# Mutations in a nanobody designed against Csm2

The target was the CRISPR system Cms protein Csm2 from Desulfobacterales.

Target sequence: MNFWKDKEKGHVNAELFSKEAERMAEKLGNEGKNFKGKIDKNKSSQIRKFYDELVRLADEVRHAPERWPLIEPRVHMLVAKAAYASGRGLVSDGFRGFIQDGATSVSNPEELQIWKDYFESIIGFFKMKYPKD

Starting nanobody, numbered sequentially: EVQLVESGGGLVQAGGSLGLSCSASGLEFSFSLMGWYRQAPGKQREFVARIVGEITPNYADTVKGRFTISRDNAKNTVYLQMNSLKPEDTAVYYCSSLDLDGEEYWGQGTLVTVSS

Backbone model:
Amino acid sequence: MNFWKDKEKGHVNAELFSKEAERMAEKLGNEGKNFKGKIDKNKSSQIRKFYDELVRLADEVRHAPERWPLIEPRVHMLVAKAAYASGRGLVSDGFRGFIQDGATSVSNPEELQIWKDYFESIIGFFKMKYPKD
Amino acid sequence: EVQLVESGGGLVQAGGSLGLSCSASGLEFSFSLMGWYRQAPGKQREFVARIVGEITPNYADTVKGRFTISRDNAKNTVYLQMNSLKPEDTAVYYCSSLDLDGEEYWGQGTLVTVSS
């Protein structure tokens, strides 16, 4: 997962919030469809559980950046949660891979905020395409 | 009840190697984030290594390339192989776990002393 266009200058990779978010939302929808074309895996409610936890962690570290060493393991725990949900058929392997890539790419509070915003953009595109899943 | 028991600590000369293990019970080991932290006298506990899920190990910069974390889910055991040890690696090493409910557990620690 590439958060930066130019990390030293603080320039965020804006494609995360547009092209990449739309592509991921489309992938999650395609993987989530059953044989009738209805979303069965990656339902908005399941994806939102992960997003809500990510928001909570990002908010905690934004208010207290010195707590990052305490928050980082909980960010990594999303990998185990995604694996658990995937094994139960609730999310696709592509969603599990997205969580794993994000959680293992984030190394500081700023990158956690960027990942949160990227995930929010994915949900926006997903909800637009599947408003009643 | 969750229990984490470290073993393998001891005295080793600089440049040497030492293997630590942590036996876990009372938890869903396969879905637990397992880790190693260390605390030198008079210092704050610091992260050393963690391993979660399907083989995504993560290391502190100070140990990267020298230390290797691994796990054996069949034995409910996490390992820390420490190579090229330095006197600054002297610390009490703690095993940790984080479960699916967000609960954190700690072992009692094992002392590693690296002599010059």
């Amino acid at each position: 997962m590439n958060f930066w266009k130019d990390k030293e200058k603080g320039h965020v990779n804006a494609e995360l919030f547009s092209k990449e978010a739309e592509r991921m939302a489309e992938k999650l929808g395609n993987e989530g469809k059953n044989f009738k074309g209805k979303i069965d895996k990656n339902k908005s409610s399941q994806i939102r559980k992960f997003y809500d936890e990510l928001v909570r962690l990002a908010d905690e570290v934004r208010h207290a950046p010195e707590r990052w060493p305490l928050i980082e393991p909980r960010v990594h725990m999303l990998v185990a949660k995604a694996a658990y949900a995937s094994g139960r058929g609730l999310v696709s392997d592509g969603f599990r891979g997205f969580i794993q890539d994000g959680a293992t790419s984030v190394s500081n509070p700023e990158e956690l905020q960027i990942w949160k915003d990227y995930f929010e953009s994915i949900i926006g595109f997903f909800k637009m395409k599947y408003p009643k899943d | 009840e969750v229990q984490l028991v470290e073993s393998g600590g001891g005295l080793v000369q600089a440049g040497g190697s030492l293997g630590l293990s942590c036996s876990a019970s009372g938890l869903e080991f396969s879905f637990s984030l397992m880790g190693w932290y260390r605390q030198a006298p008079g210092k704050q506990r610091e992260f050393v290594a963690r391993i979660v899920g399907e083989i995504t190990p993560n290391y502190a910069d100070t140990v990267k390339g020298r230390f290797t974390i691994s796990r054996d889910n069949a034995k409910n055991t996490v390992y820390l192989q420490m190579n090229s040890l330095k006197p600054e690696d002297t610390a009490v090493y703690y095993c940790s776990s984080l479960d699916l409910d967000g609960e954190e557990y700690w072992g009692q620690g094992t002392l590693v002393t690296v002599s010059s």

All structures, and all gains and losses described here, were computed rather than measured.

1. The L33F/V52S/T56A variant ranked worse than the starting design and could not be placed reliably on the target. Originally, binder L33 in CDR1 lay against target P73 and H76, and binder V52 in CDR2 against target V79, while binder T56 made no consistent contact. A bulky ring at 33 or a small polar residue at 52 may have spoiled this packing.

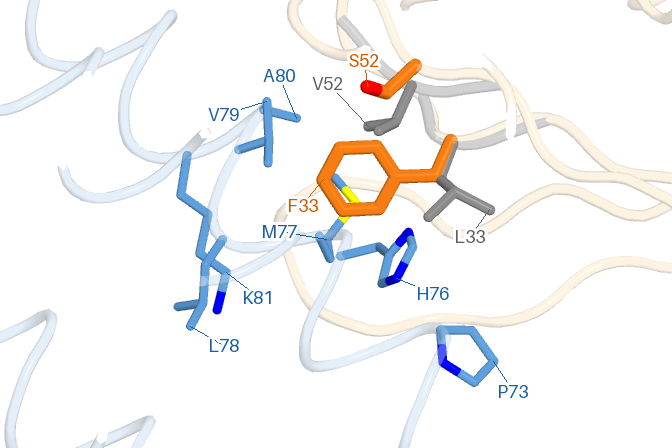
L33F/V52S overlaid on the earlier pose near target P73, H76 and V79, with old side chains gray, new ones orange and target residues blue. In every panel, a dashed line is a polar contact in that particular model; the description keeps to bonds found in a majority of the models.

2. In CDR3, D99G/L100P/E104D was predicted to weaken binding. Binder L100 had covered target M77, A80, K81 and Y84, whereas binder D99 and E104 only grazed target M77 and R74, respectively. No dependable complex emerged, possibly because proline offered less nonpolar surface and, with the glycine, altered the loop's shape.

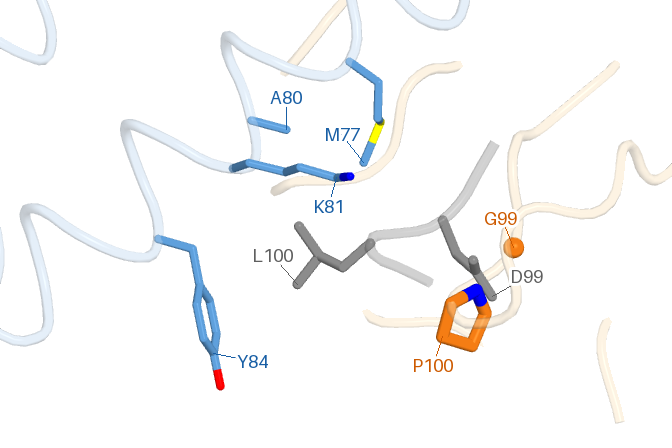
L100P and D99G overlaid on the earlier pose, with target M77, A80, K81 and Y84.

3. Combining L33I/L100W/G102V lowered the ranking and left the binding mode uncertain. Both leucines had packed against the target, and the backbone of binder G102 had hydrogen-bonded to target R74. Tryptophan may have been too large, or valine may have restricted the backbone, but these effects were not separated.

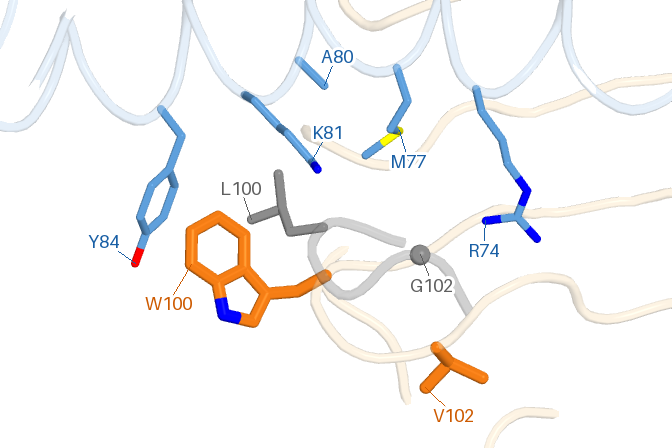
L100W/G102V superimposed on the earlier pose beside target R74, M77, K81 and Y84.

4. F31G/L98I ranked below the starting design. Binder F31 had rested on target A83 and Y84, and binder L98 on target P73, R74 and M77. The variant had no trustworthy pose, but loss of the aromatic ring and branching nearer the backbone at 98 were both plausible costs.

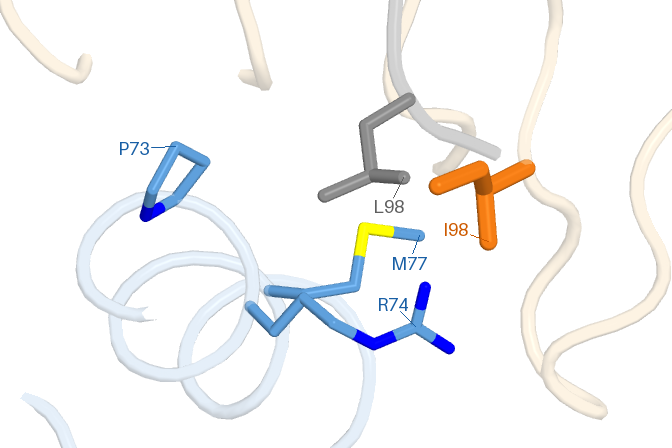
L98I with target P73, R74 and M77.

5. Weaker binding was predicted for F31I/V52S/N58Q, whose placement was unresolved. The mutations removed the ring beside target A83 and Y84, put a hydroxyl where valine had met target V79, and lengthened the amide side chain that had touched target H76. Any of these could have loosened the fit.

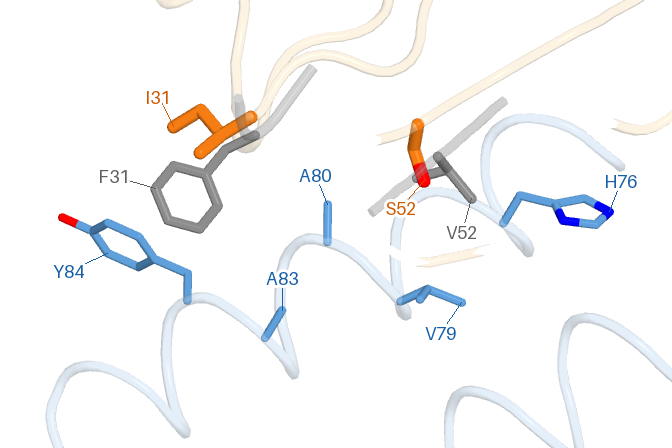
F31I/V52S near target V79, A80, A83 and Y84.

6. R50D/L98P ranked worse and gave no reliable complex. Binder R50 had lain along target P73 and H76, sharing P73 with binder L98. Aspartate may have been too short and repelled by nearby target E72, while proline may have distorted CDR3.

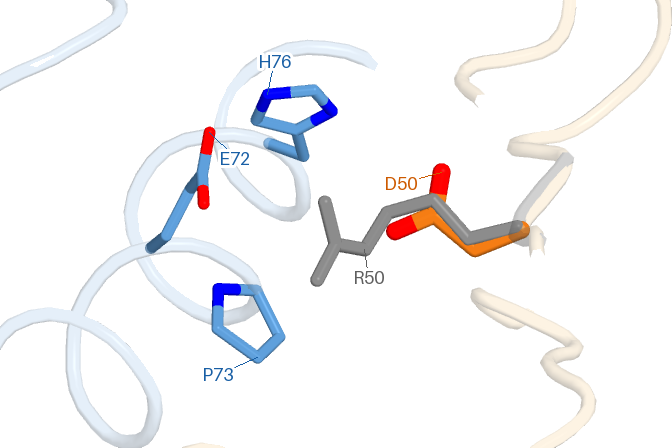
R50D overlaid on the earlier pose, with target E72, P73 and H76.

7. With L33E/E54Q, predicted binding weakened and the pose became uncertain. Binder E54 had only brushed target Q100, so the likelier cause was the charge introduced where binder L33 had packed against target P73 and H76.

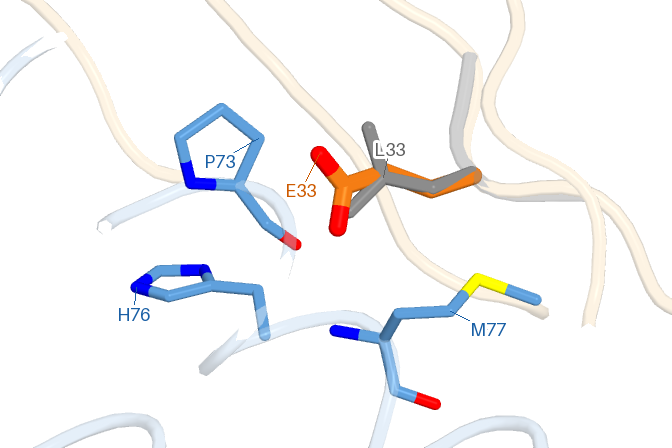
L33E superimposed on the earlier pose beside target P73, H76 and M77.

8. L33I alone ranked worse, and the starting design remained the current lead. Isoleucine preserved the size and nonpolar character of the leucine facing target P73 and H76, yet the variant could not be positioned with confidence. This suggested that the site was sensitive to where the side chain branched.

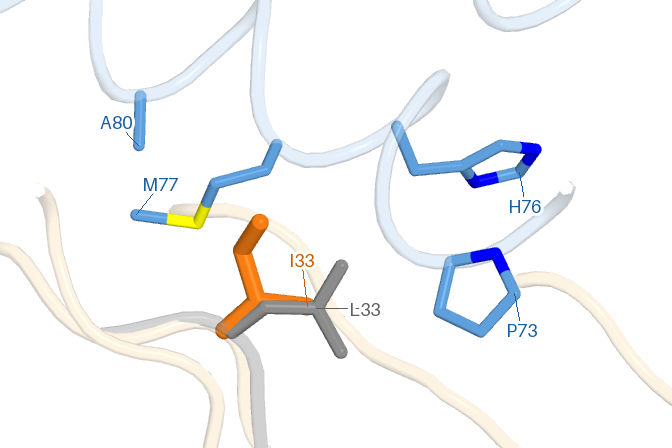
L33I overlaid on the earlier pose near target P73, H76, M77 and A80.

9. G53L alone ranked far better and became the current lead. The glycine in binder CDR2 had made no consistent contact, whereas leucine reached target V79 and A80. Covering these small nonpolar residues on a target helix probably extended the hydrophobic interface next to binder V52.

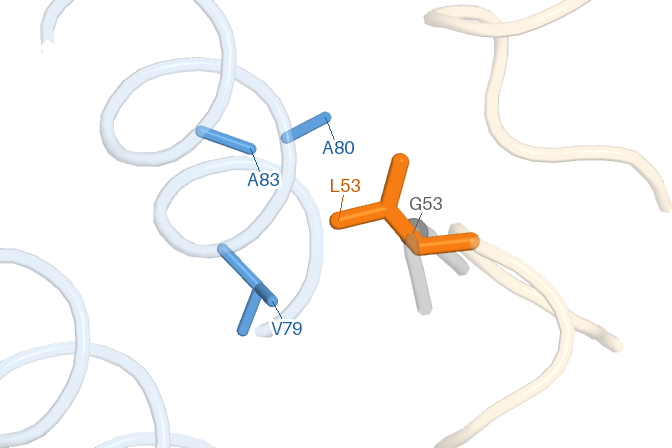
G53L with target V79, A80 and A83.

10. Adding L98M/G102Y was predicted to strengthen binding, and both mutations were carried forward. Binder M98 retained leucine's contacts with target P73, R74 and M77. At binder position 102, the backbone hydrogen bond to target R74 gave way to a tyrosine that hydrogen-bonded to target E53 and lay against target E53, R74, M77 and K81. The backbone of binder L100 also gained a hydrogen bond to target K81. A ring with a polar tip plausibly suited this partly charged surface, although neither mutation was tested alone.

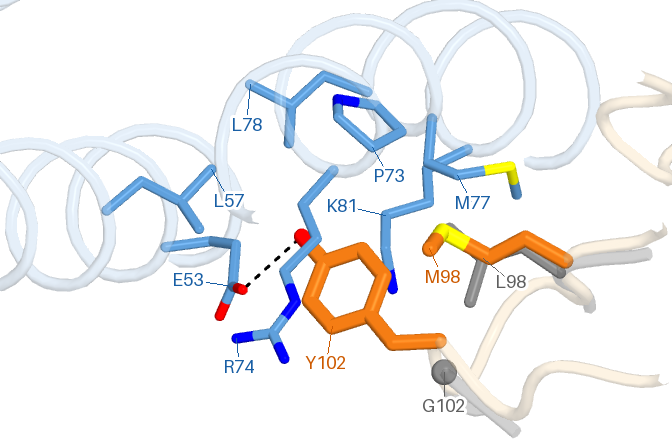
L98M/G102Y among target E53, P73, R74, M77 and K81.

11. E28F/L33I/M34L ranked far worse than the current lead. Binder F28 gained contact with target Y84, and binder position 34 stayed out of the interface. Binder I33 kept target H76 and M77 but lost P73. Elsewhere, binder R50 lost the salt bridge to target E72 present in the lead, and binder L100 lost target M77. The result agreed with that of L33I alone, though the other mutations may have added to it.

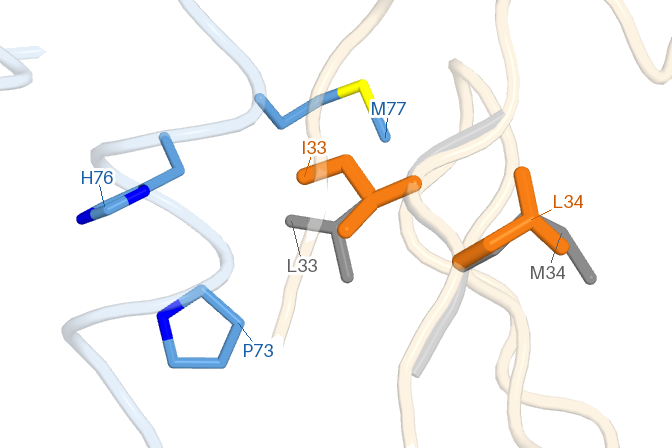
L33I/M34L near target P73, H76 and M77.

12. The I55D/T56V/L100M variant ranked better and took over as the current lead. Contact with target Q100 passed from binder I55 to V56, leaving D55 without a steady partner. Binder M100 kept leucine's packing with target M77, K81 and Y84 and the backbone hydrogen bond to K81, but no longer met A80. These exchanges did not clearly explain the gain.

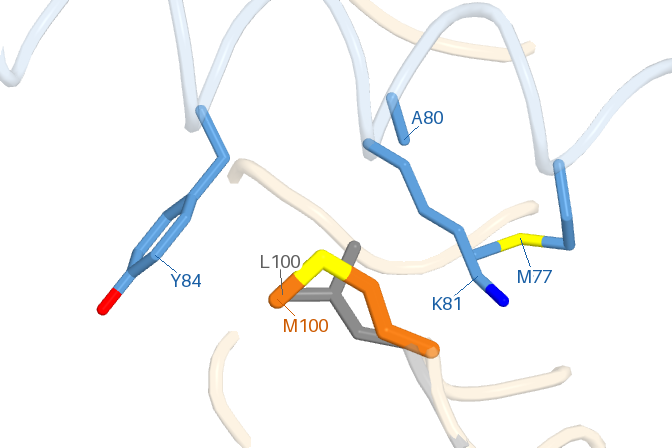
L100M with target M77, A80, K81 and Y84.

13. Much weaker binding was predicted for L33I/L53R/Y102R, which had no well-defined pose. In the current lead, binder L53 touched target V79 and A83, and binder Y102 hydrogen-bonded to both target E53 and K81. Arginine may have suited neither the nonpolar patch nor a site flanked by positively charged target R74 and K81, and L33I had already been unfavorable alone.

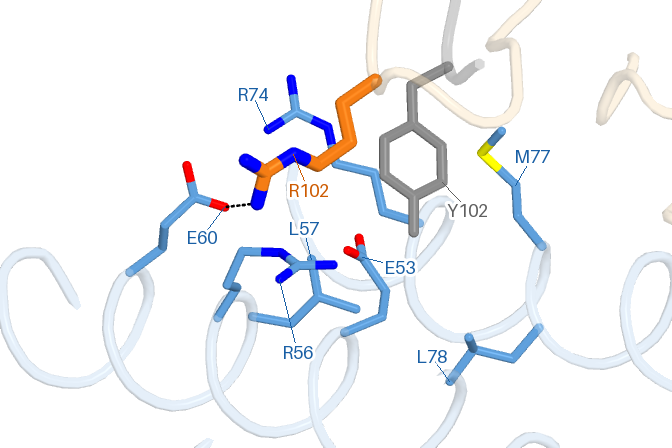
Y102R near target E53, L57, R74 and M77.

14. R50K/L53M/Y102F fell far below the current lead in rank. Binder K50 preserved the salt bridge to target E72 and contact with H76, but lost P73. Binder M53 met target A80 and A83 instead of V79 and A83, and binder L33 lost target H76. Binder F102 packed as tyrosine had, without its hydrogen bonds. Several modest losses may have accumulated, even though each mutation was chemically conservative.

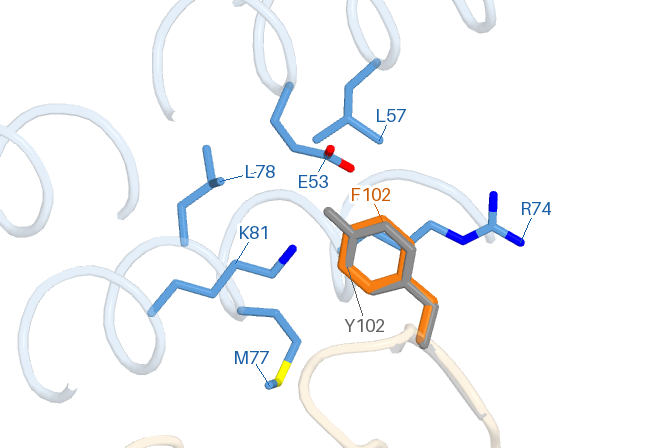
Y102F beside target E53, R74, M77 and K81.

15. F31V/N58K/Y102F was predicted to weaken binding. Binder K58 kept contact with target H76 and added a salt bridge to target E72. However, binder V31 only skimmed target M77, A80 and Y84, and binder F102 again lacked the hydrogen bonds to target E53 and K81. The new charge pair apparently did not offset the missing ring at 31 and hydroxyl at 102.

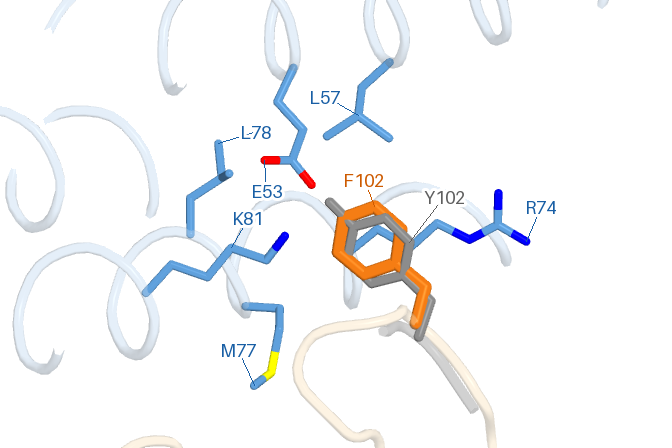
Y102F with target E53, L57, R74, M77, L78 and K81.

16. The ranking dropped sharply with F31R/R50S/N58T. Binder R31 held target Y84 but not A83, while binder T58 still touched target H76. Binder S50 lost both arginine's salt bridge to target E72 and its packing against P73 and H76. Binder L53 also lost target V79, although binder M100 gained target A80. Shortening residue 50 was a likely contributor, but was not isolated.

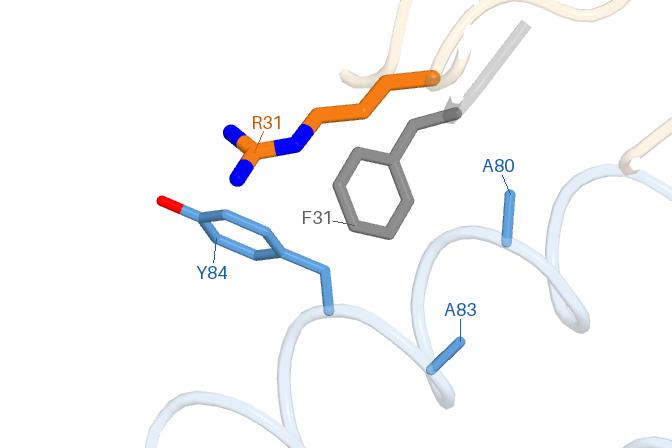
F31R near target A80, A83 and Y84.

17. L33M/L53F/Y102R ranked far worse, with no credible placement on the target. It reshaped the side chains that had fitted target P73, H76 and M77 and target V79 and A83, and replaced the tyrosine bridging target E53 and K81. Poorer nonpolar fit or repulsion from target R74 and K81 could have been responsible.

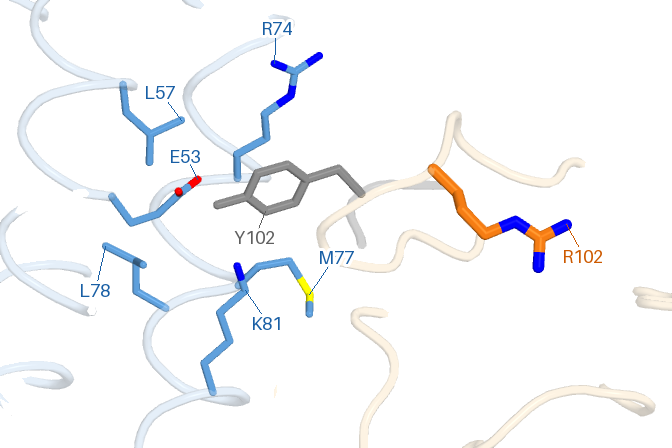
Y102R overlaid on the earlier pose beside target E53, R74, M77 and K81.

The best design was variant 12, which carried G53L/I55D/T56V/L98M/L100M/G102Y. It ranked far better than the starting nanobody, and its interface was predicted with confidence.

Final sequence: EVQLVESGGGLVQAGGSLGLSCSASGLEFSFSLMGWYRQAPGKQREFVARIVLEDVPNYADTVKGRFTISRDNAKNTVYLQMNSLKPEDTAVYYCSSMDMDYEEYWGQGTLVTVSS

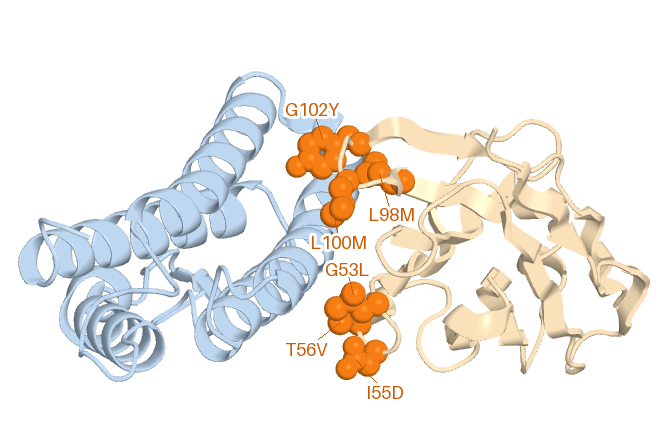
The final complex, with the target pale blue, the binder pale orange and side chains that differ from the start as orange spheres.

Overall, the predictions favored closely fitted nonpolar side chains along the helical target surface from P73 to Y84, supported by specific polar contacts. In CDR1, this meant an aromatic F31 against target A83 and Y84, and L33 against target P73, H76 and M77. In CDR2, binder V52 and L53 together covered target V79, A80 and A83, with G53L the only gain traced to a single mutation. Binder R50 combined packing with a salt bridge to target E72, while binder V56 and N58 met target Q100 and H76, respectively. In CDR3, flexible nonpolar M98 and M100 flanked target M77, and binder Y102 supplied both a ring and hydrogen bonds to target E53 and K81.

The predictions most directly disfavored isoleucine at binder position 33. Evidence from combined mutations also argued against charge at 33 or 53, serine at 52, proline at 98 or 100, and replacing F31, R50 or Y102, even when the new residue was chemically similar.